# Side-chain replacements in a minibinder against L-2,4-diaminobutyric acid acetyltransferase

The starting design is a 93-residue minibinder that brings three helices against L-2,4-diaminobutyric acid acetyltransferase from Vibrio parahaemolyticus serotype O3:K6. The structures and binding effects described here are all predictions, and they may be mistaken.

Target sequence: MYFKMITSAPWVLYPEIGEDPSKKWIFREPKISDGDGIYSLIADCPPLDMNSSYCNFLQSTHFSKTSILVEHKGDIAGFISGYQKPDEQDVLFIWQVAVSPRFRGNGLAFRMLKELLEREALSEVKSVETTITEDNQASWALFKKLDAMNGNHGQVSTFLDEKAHFKGKHDTEFLYRIPLK

Starting binder: GLSPAERRRQRYLARMRRAFRSARRQLEERQERNGGDEDEVDADAFMDLERIGYRLREIAAGPPLPGAPAAALEREREATMRAVLRKYGLEPP

A model of the two together, with the target as the first chain:
């Protein structure tokens, strides 16, 4: 379920960055100094659920090897948080994917995911897993593309049922598990 | 019955919702065709459309804006929708 905020502010169309080949993207591990910047990025990406600032600092330290950010001229343009499942270390779970509205249109979500999965430290990862609410079309598009590049062997199942687990307080979460080539 | 201002607002929302649904359908069809490098921006396109969808739900839930300022805002928002469609190579309805 997305958090709704009421606002009277006019729509703002961020400048289209476009497909500028001179644009320089730096993909890297998050570090402890990135925590507040990641928090601010997620705050700019409704309807994503907010994490505490402390949670974002943990993602930049304990989970830095399984997470990735992309920056442009010092501005954080995107962030993916993930971790290897404690009981299935060959499965990388992707928690959140965020792309700054300022930098959308450059394929950064997929590019971050690809860069993350190409890390030597993650070479033993055999599957990606994530949870997606039914109406989160951006996430479905992203992970369906990953699945297609890996042969379309992904499996979708119900993970958290709106009626059974949430008592109507949260949308059903689907589990999407994608074997990697 | 609806006031003239509310009728204009409802027509505006109907136009924007049609454009929104058409754009989503086009992206879904493009995703299913497993297109080339253009597919890597599909997630971005859905993110921009979801933001517009979020704003349309806010407008529908709130009070109508007064006359002339409302018309100017509606034109600006229609121009924004057209810009998003152009950004991602999508056809207007």
């Amino acid at each position: 379920m997305y958090f709704k905020m009421i606002t009277s502010a006019p729509w703002v169309l961020y400048p289209e960055i476009g497909e500028d080949p001179s644009k320089k993207w730096i993909f890297r591990e998050p570090k402890i100094s990135d925590g507040d910047g990641i928090y601010s990025l997620i705050a700019d990406c409704p309807p994503l659920d907010m994490n505490s600032s402390y949670c974002n600092f943990l993602q930049s330290t304990h989970f830095s090897k399984t997470s990735i950010l992309v920056e442009h001229k010092g501005d954080i343009a995107g962030f993916i948080s993930g971790y290897q499942k404690p009981d299935e270390q060959d499965v990388l779970f992707i928690w959140q994917v965020a792309v700054s509205p300022r930098f959308r249109g450059n394929g950064l979500a997929f590019r971050m995911l690809k860069e993350l999965l190409e890390r030597e430290a993650l070479s033993e990862v055999k599957s990606v897993e994530t949870t997606i609410t039914e109406d989160n079309q951006a996430s479905w598009a992203l992970f369906k593309k990953l699945d297609a590049m890996n042969g379309n062997h992904g499996q979708v199942s119900t993970f958290l049922d709106e009626k059974a687990h949430f008592k109507g307080k949260h949308d059903t979460e689907f589990l999407y598990r994608i074997p990697l080539k | 019955g609806l006031s003239p201002a509310e009728r204009r607002r409802q027509r505006y929302l109907a136009r924007m919702r049609r454009a929104f649904r058409s754009a989503r359908r086009q992206l879904e069809e493009r995703q299913e065709r497993n297109g080339g490098d253009e597919d890597e921006v599909d997630a971005d396109a859905f993110m921009d459309l979801e933001r517009i969808g979020y704003r349309l739900r806010e407008i529908a839930a709130g009070p109508p804006l007064p006359g002339a300022p409302a018309a100017a805002l509606e034109r600006e928002r229609e121009a924004t929708m057209r810009a998003v469609l152009r950004k991602y190579g999508l056809e207007p309805p």

Helix 2 of the binder forms the middle of the interface. Its Asp44 hydrogen-bonds to the backbone of a target loop at Gly105, Asn106 and Gly107, while its Asp48 makes a salt bridge with target Arg104. Binder Ala43 and Phe46 rest against the target helix that carries Gln137, Ala141 and Leu142. Elsewhere, side chains from all three binder helices gather around target Trp11.

Each design is built on the template, meaning the highest-ranked sequence up to that point, and compared with it.

## 1. Lys87His

With histidine replacing Lys87 in binder helix 3, the design scores below the starting template. The lysine lies against target Glu16 and hydrogen-bonds to the backbone of target Arg104. Histidine gives up both for a contact with target Ile17, apparently a poor trade in this template. Lys87 stays.

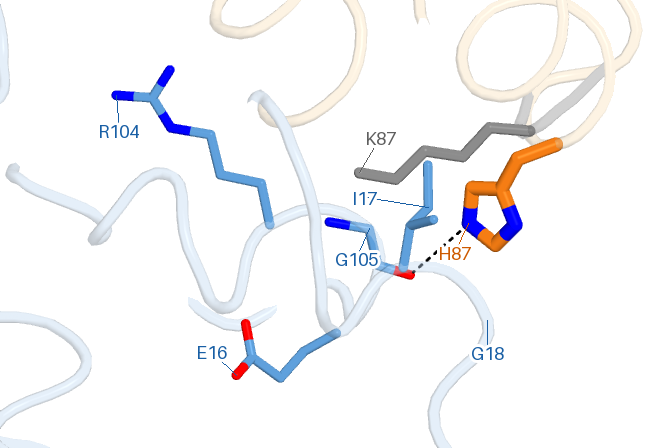
Lys87His, with the old side chain in gray, the new one in orange, and target residues including Glu16, Ile17 and Arg104 in blue. Each close-up shows one of several predicted models, with close polar atoms joined by dashes; the text goes by what most predictions agree on, which may be fewer bonds.

## 2. Phe46Leu

Phe46Leu, in binder helix 2, is predicted to be very damaging. The phenyl ring covers Gln137, Ala138 and Ala141 on the target helix, where the small alanines leave room for a broad, flat group. The leucine variant cannot be placed reliably on the target. A reasonable inference is that leucine, although hydrophobic, lacks the size and shape to cover this patch.

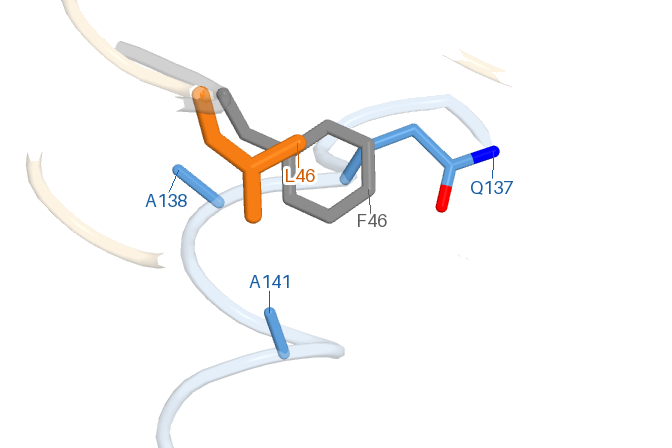
Phe46Leu laid onto the template's pose, beside target Gln137, Ala138 and Ala141.

## 3. Ala43Arg

Computed binding goes down sharply when arginine replaces Ala43 in binder helix 2. The alanine methyl group sits against target Leu142, and no dependable binding arrangement emerges with arginine. A long, charged side chain probably finds neither room nor a partner in this close, nonpolar spot.

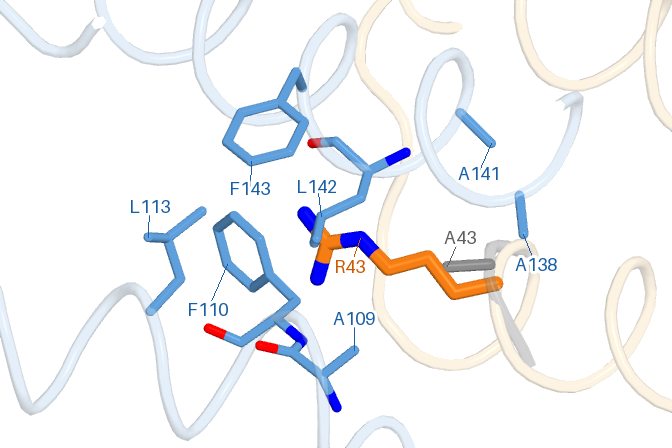
Ala43Arg overlaid on the template's pose, among target residues including Phe110, Ala138 and Leu142.

## 4. Lys87Met

The Lys87Met design ranks far lower than the template. Methionine has much of lysine's length but lacks the charged amino group that could complement target Glu16 and donate a hydrogen bond to the target Arg104 backbone. This template may depend on those interactions, but the modelled complex is too uncertain to show what methionine does instead.

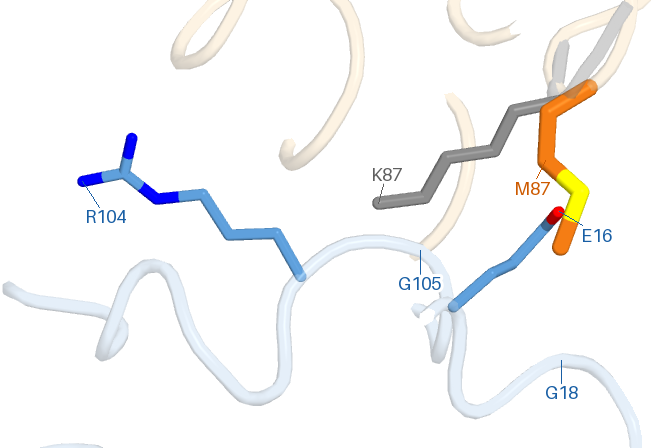
Lys87Met superimposed on the template's pose, near target Glu16, Arg104 and Gly105.

## 5. Val41Phe

Replacing Val41, at the start of binder helix 2, with phenylalanine is predicted to diminish binding. Valine only grazes target Gly105, Asn106 and Gly107, whereas the ring lies firmly against them, so the extra contact brings no benefit. One possibility is that its bulk crowds the loop that binder Asp44 holds. The template is unchanged.

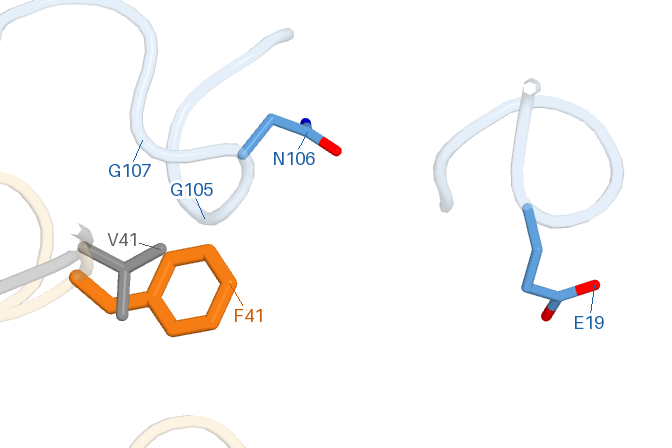
Val41Phe beside target Gly105, Asn106 and Gly107.

## 6. Arg51Met

Replacing Arg51, in binder helix 2, with methionine is predicted to boost binding. The arginine makes only glancing contact with target Val12, Tyr14, Pro101 and Arg104. Methionine settles against target Leu13, Pro46 and Pro101, a nonpolar group that should suit a flexible hydrophobic chain. Removing a positive charge near target Arg104 may also help.

Binder Leu65, Val84 and Lys87 pick up contacts with target Ser8, Pro15 and the Tyr14 backbone, respectively, while binder Gln31 stops packing against target Ala141. This design becomes the template.

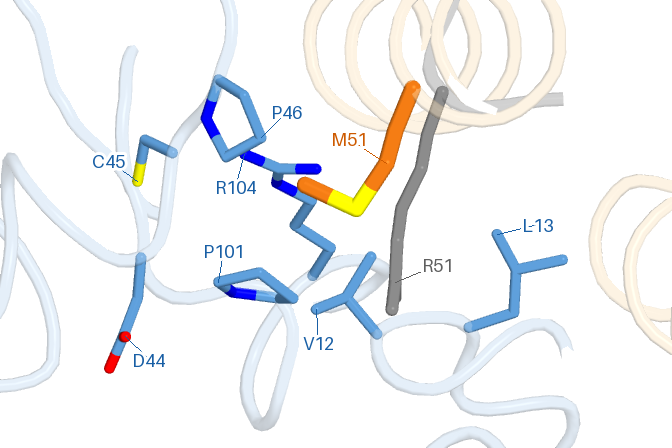
Arg51Met among target residues including Leu13, Pro46, Pro101 and Arg104.

## 7. Ala83Tyr

Ala83Tyr, in binder helix 3, scores below the new template. Alanine touches target Pro15, whereas tyrosine meets target Tyr14. Binder Thr80 also loses target Leu13, and binder Leu65 and Glu40 lose target Ser8 and Phe110. These scattered losses suggest that the large ring is accommodated at a cost to the fit elsewhere. Ala83 is kept.

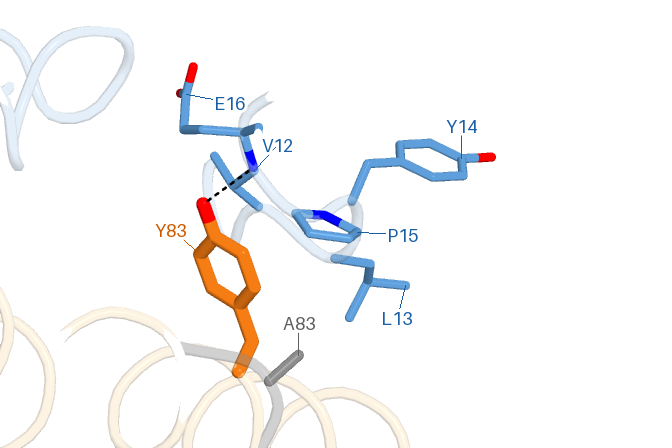
Ala83Tyr alongside the target stretch from Val12 to Glu16.

## 8. Gly35Ile

Computed binding goes up with isoleucine in place of Gly35, at the end of binder helix 1. Glycine has no consistent partner, but isoleucine reaches target Lys144, whose hydrocarbon stem offers a surface for nonpolar packing.

Nearby, binder Glu38 gains a salt bridge with target Lys114 and a contact with target Met149, and binder Gln31 returns to target Ala141. Together these gains seem to outweigh the contacts lost with target Phe110, Ser8 and Pro15. Ile35 joins Met51 in the template.

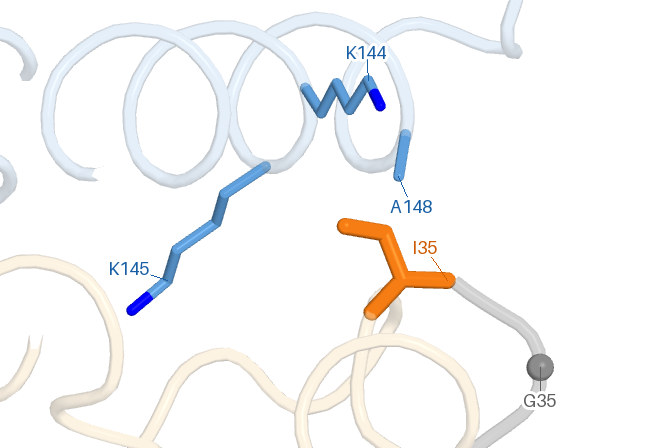
Gly35Ile with the previous binder laid onto the new pose, near target Lys144, Lys145 and Ala148.

## 9. Val41Asp

The Val41Asp replacement is predicted to diminish binding severely. In this template the valine rests on target Gly105, while aspartate only brushes target Gly107. Neighbouring binder Glu40 loses its packing and salt bridge with target Lys145, and a new contact between binder Ile52 and target Trp11 does not compensate. Taken with the phenylalanine result, this suggests a preference for a modest, uncharged side chain, and valine stays.

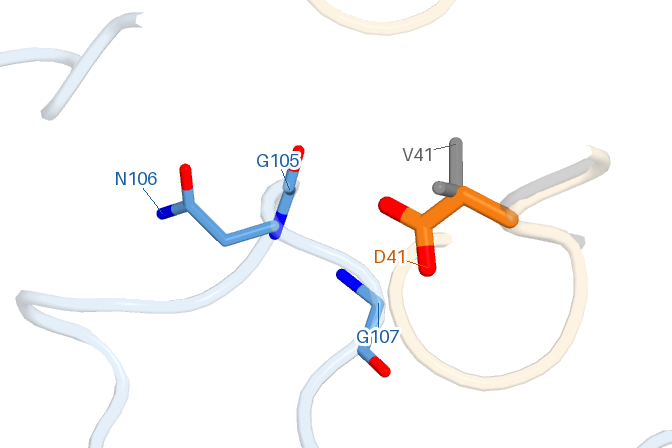
Val41Asp next to target Gly105, Asn106 and Gly107.

## 10. Glu40Asn and Arg77Gly

This design combines Glu40Asn, in the binder loop before helix 2, with Arg77Gly in helix 3, and it ranks higher than the template. Asn40 keeps the backbone hydrogen bond and packing with target Lys145 but loses the salt bridge. Gly77 retains only a trace of the arginine's contact with target Trp11. Binder Ile35 now reaches Lys145 as well, while binder Thr80 leaves target Leu13.

These changes are mostly losses and do not readily explain the improvement, nor can either replacement be credited alone. Both are carried forward.

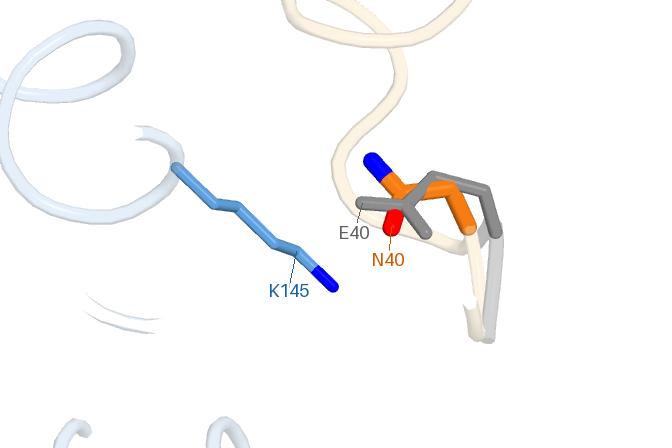
Glu40Asn beside target Lys145.

## 11. Gln31Phe and Glu76Gln

Gln31Phe in binder helix 1 and Glu76Gln in helix 3 together leave computed binding about where it was. Phe31 keeps the contact with target Ala141 and extends to target Lys144. Gln76 lies against target Trp11, as glutamate does, and adds a hydrogen bond to its backbone. Either the additions matter little or the two replacements offset each other. Neither is adopted.

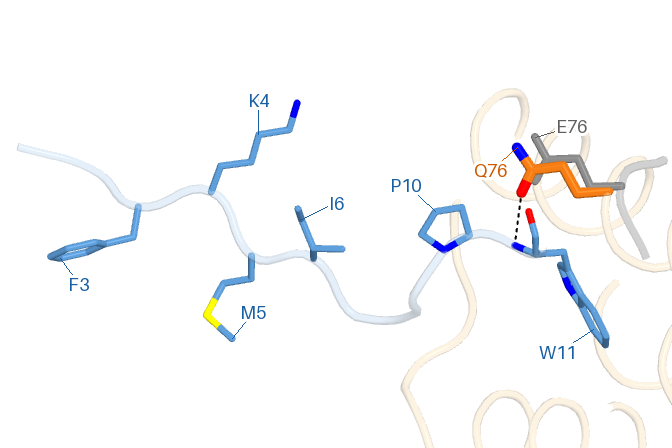
Glu76Gln with target residues including Met5, Pro10 and Trp11.

## 12. Gly77Pro and Tyr88Glu

With Gly77Pro and Tyr88Glu, both in binder helix 3, the design scores far below the template. Position 77 loses its faint contact with target Trp11, position 88 leaves target Gly105, and neither finds a lasting partner. The binder shifts, and its Lys87 no longer hydrogen-bonds to the target Arg104 backbone.

Proline can distort a helix, and glutamate puts a charge where an aromatic ring provided packing. Either or both could be responsible, and the pair is dropped.

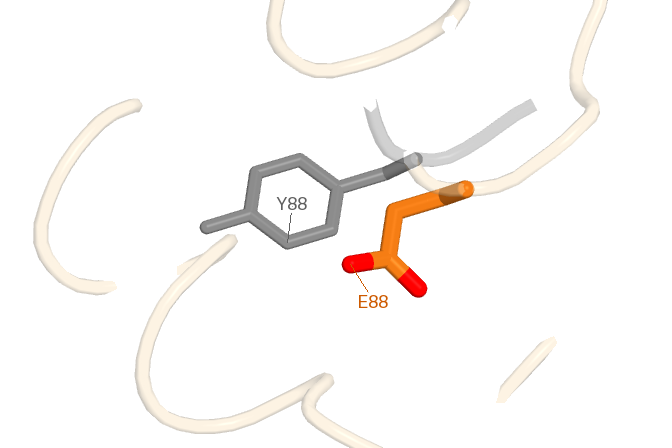
Tyr88Glu with the previous binder laid onto the new pose and no target residue near enough to draw.

## 13. Glu76Asp and Ala83Gln

Glu76Asp and Ala83Gln, both in binder helix 3, are predicted to be tolerated, with no clear change in rank. The shorter Asp76 still reaches target Trp11. Gln83 keeps alanine's contact with target Leu13 and hydrogen-bonds to the target Tyr14 backbone, and binder Tyr88 gains a hydrogen bond to the target Gly105 backbone. Such bonds often yield little because they replace bonds to water, which may be the case here. The template stands.

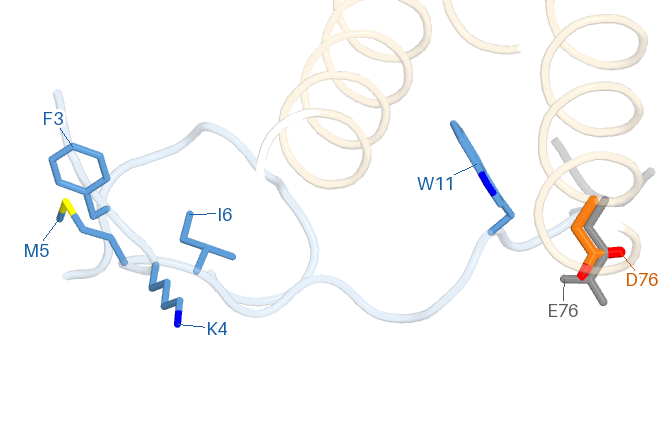
Glu76Asp near target Trp11 and the stretch from Phe3 to Ile6.

## 14. Lys87Asn

The Lys87Asn design ranks about level with the template. Asparagine loses the hydrogen bond to the target Arg104 backbone and only skims target Pro15. Binder Ala83 gains contact with target Tyr14, and binder Tyr88 hydrogen-bonds to the backbone of target Gly105, although binder Val41 loses that glycine.

The lysine's hydrogen bond therefore looks dispensable here. Histidine and methionine were tried on the starting template, so the contrast could reflect either the side chain or the intervening replacements. Lys87 is retained.

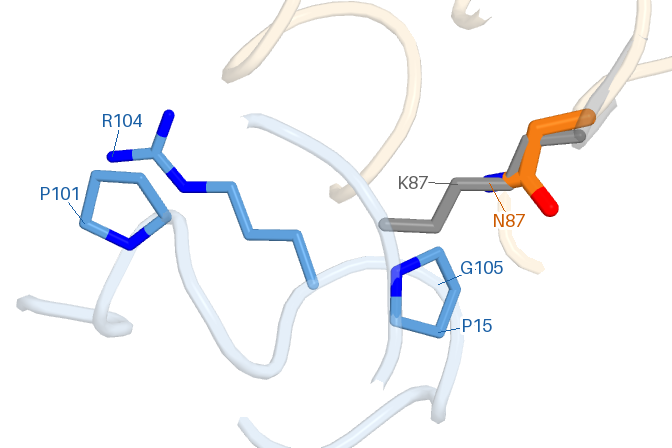
Lys87Asn with target Pro15, Pro101, Arg104 and Gly105.

## 15. Gln31Leu

Computed binding is essentially unchanged by Gln31Leu in binder helix 1. Leucine rests on target Ala141 just as glutamine does. New contacts from binder Met16 to target Trp11 and from binder Met51 to target Pro46 bring no evident advantage. Position 31 seems to accept polar and nonpolar side chains alike, and the template keeps glutamine.

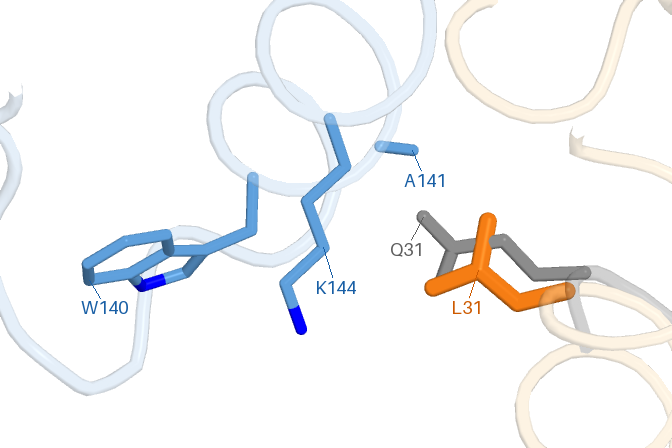
Gln31Leu beside target Trp140, Ala141 and Lys144.

## 16. Asp48Gln

Replacing Asp48 in binder helix 2 with glutamine is predicted to be highly damaging. Aspartate lies against target Arg104 and forms a salt bridge with it, which a neutral amide cannot do. The variant has no trustworthy placement on the target. The lost charge pair is the likeliest cause, though glutamine's extra length may contribute. Asp48 stays.

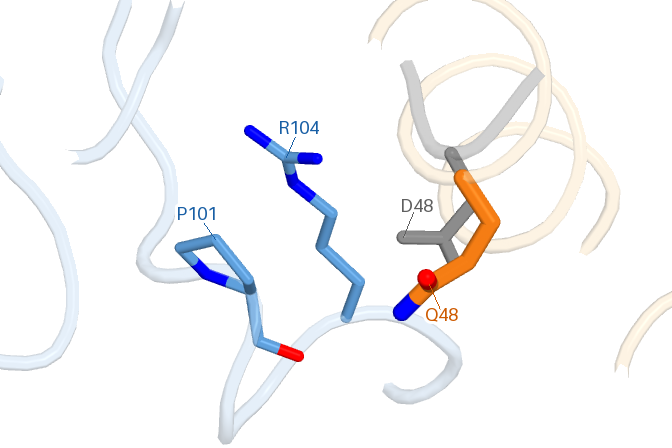
Asp48Gln laid onto the template's pose, near target Pro101 and Arg104.

## 17. Arg55Val

Arg55Val, in binder helix 2, scores about the same as the template. Arginine contacts target Ala9 and Trp11 and hydrogen-bonds to the Ala9 backbone. Valine gives up that bond and sits against target Pro10 and Trp11, so nonpolar contact appears to be an adequate substitute. The replacement is not carried forward.

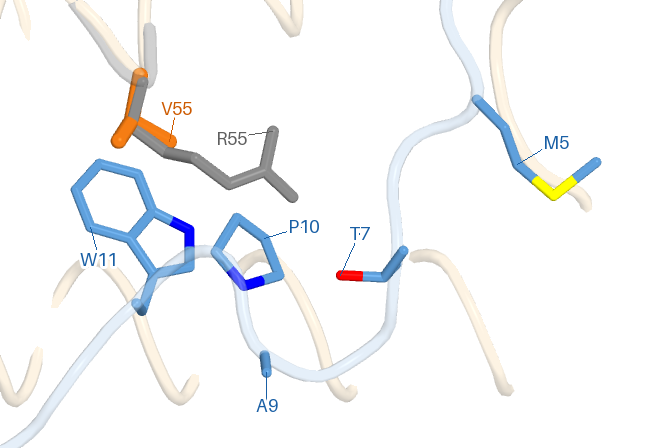
Arg55Val with target residues including Ala9, Pro10 and Trp11.

## The resulting binder and what the target wants

The best design overall is design 10, which carries Gly35Ile, Glu40Asn, Arg51Met and Arg77Gly. Its predicted binding ranks far above that of the starting design, and its interface is modelled with confidence.

Final binder: GLSPAERRRQRYLARMRRAFRSARRQLEERQERNIGDEDNVDADAFMDLEMIGYRLREIAAGPPLPGAPAAALEREGEATMRAVLRKYGLEPP

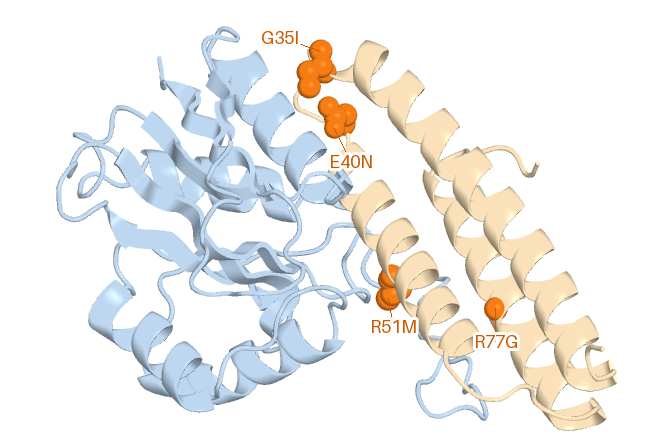
The whole final complex, with the target in pale blue, the binder in pale orange, and side chains that differ from the start as orange spheres.

The predictions favor preserving the core of binder helix 2: a small residue at 43 against target Leu142, an aromatic ring at 46 over target Ala138 and Ala141, and an acidic residue at 48 for target Arg104. Binder Asp44 and Met47 also engage the Arg104 loop, although neither was varied.

Around that core, they favor hydrophobic side chains at positions that otherwise make little contact, namely methionine at 51 by target Pro101 and isoleucine at 35 along target Lys144 and Lys145. Asn40 and Gly77 are supported only as a pair. Target Trp11 remains surrounded by binder Ile52, Leu56, Ile59 and their neighbours, while binder positions 31, 55 and 76 allow some variety.

The predictions argue against bulk or negative charge at binder position 41, tyrosine at 83, and Pro77 combined with Glu88. At 87 they favor lysine over histidine or methionine, with asparagine tolerated in the final template.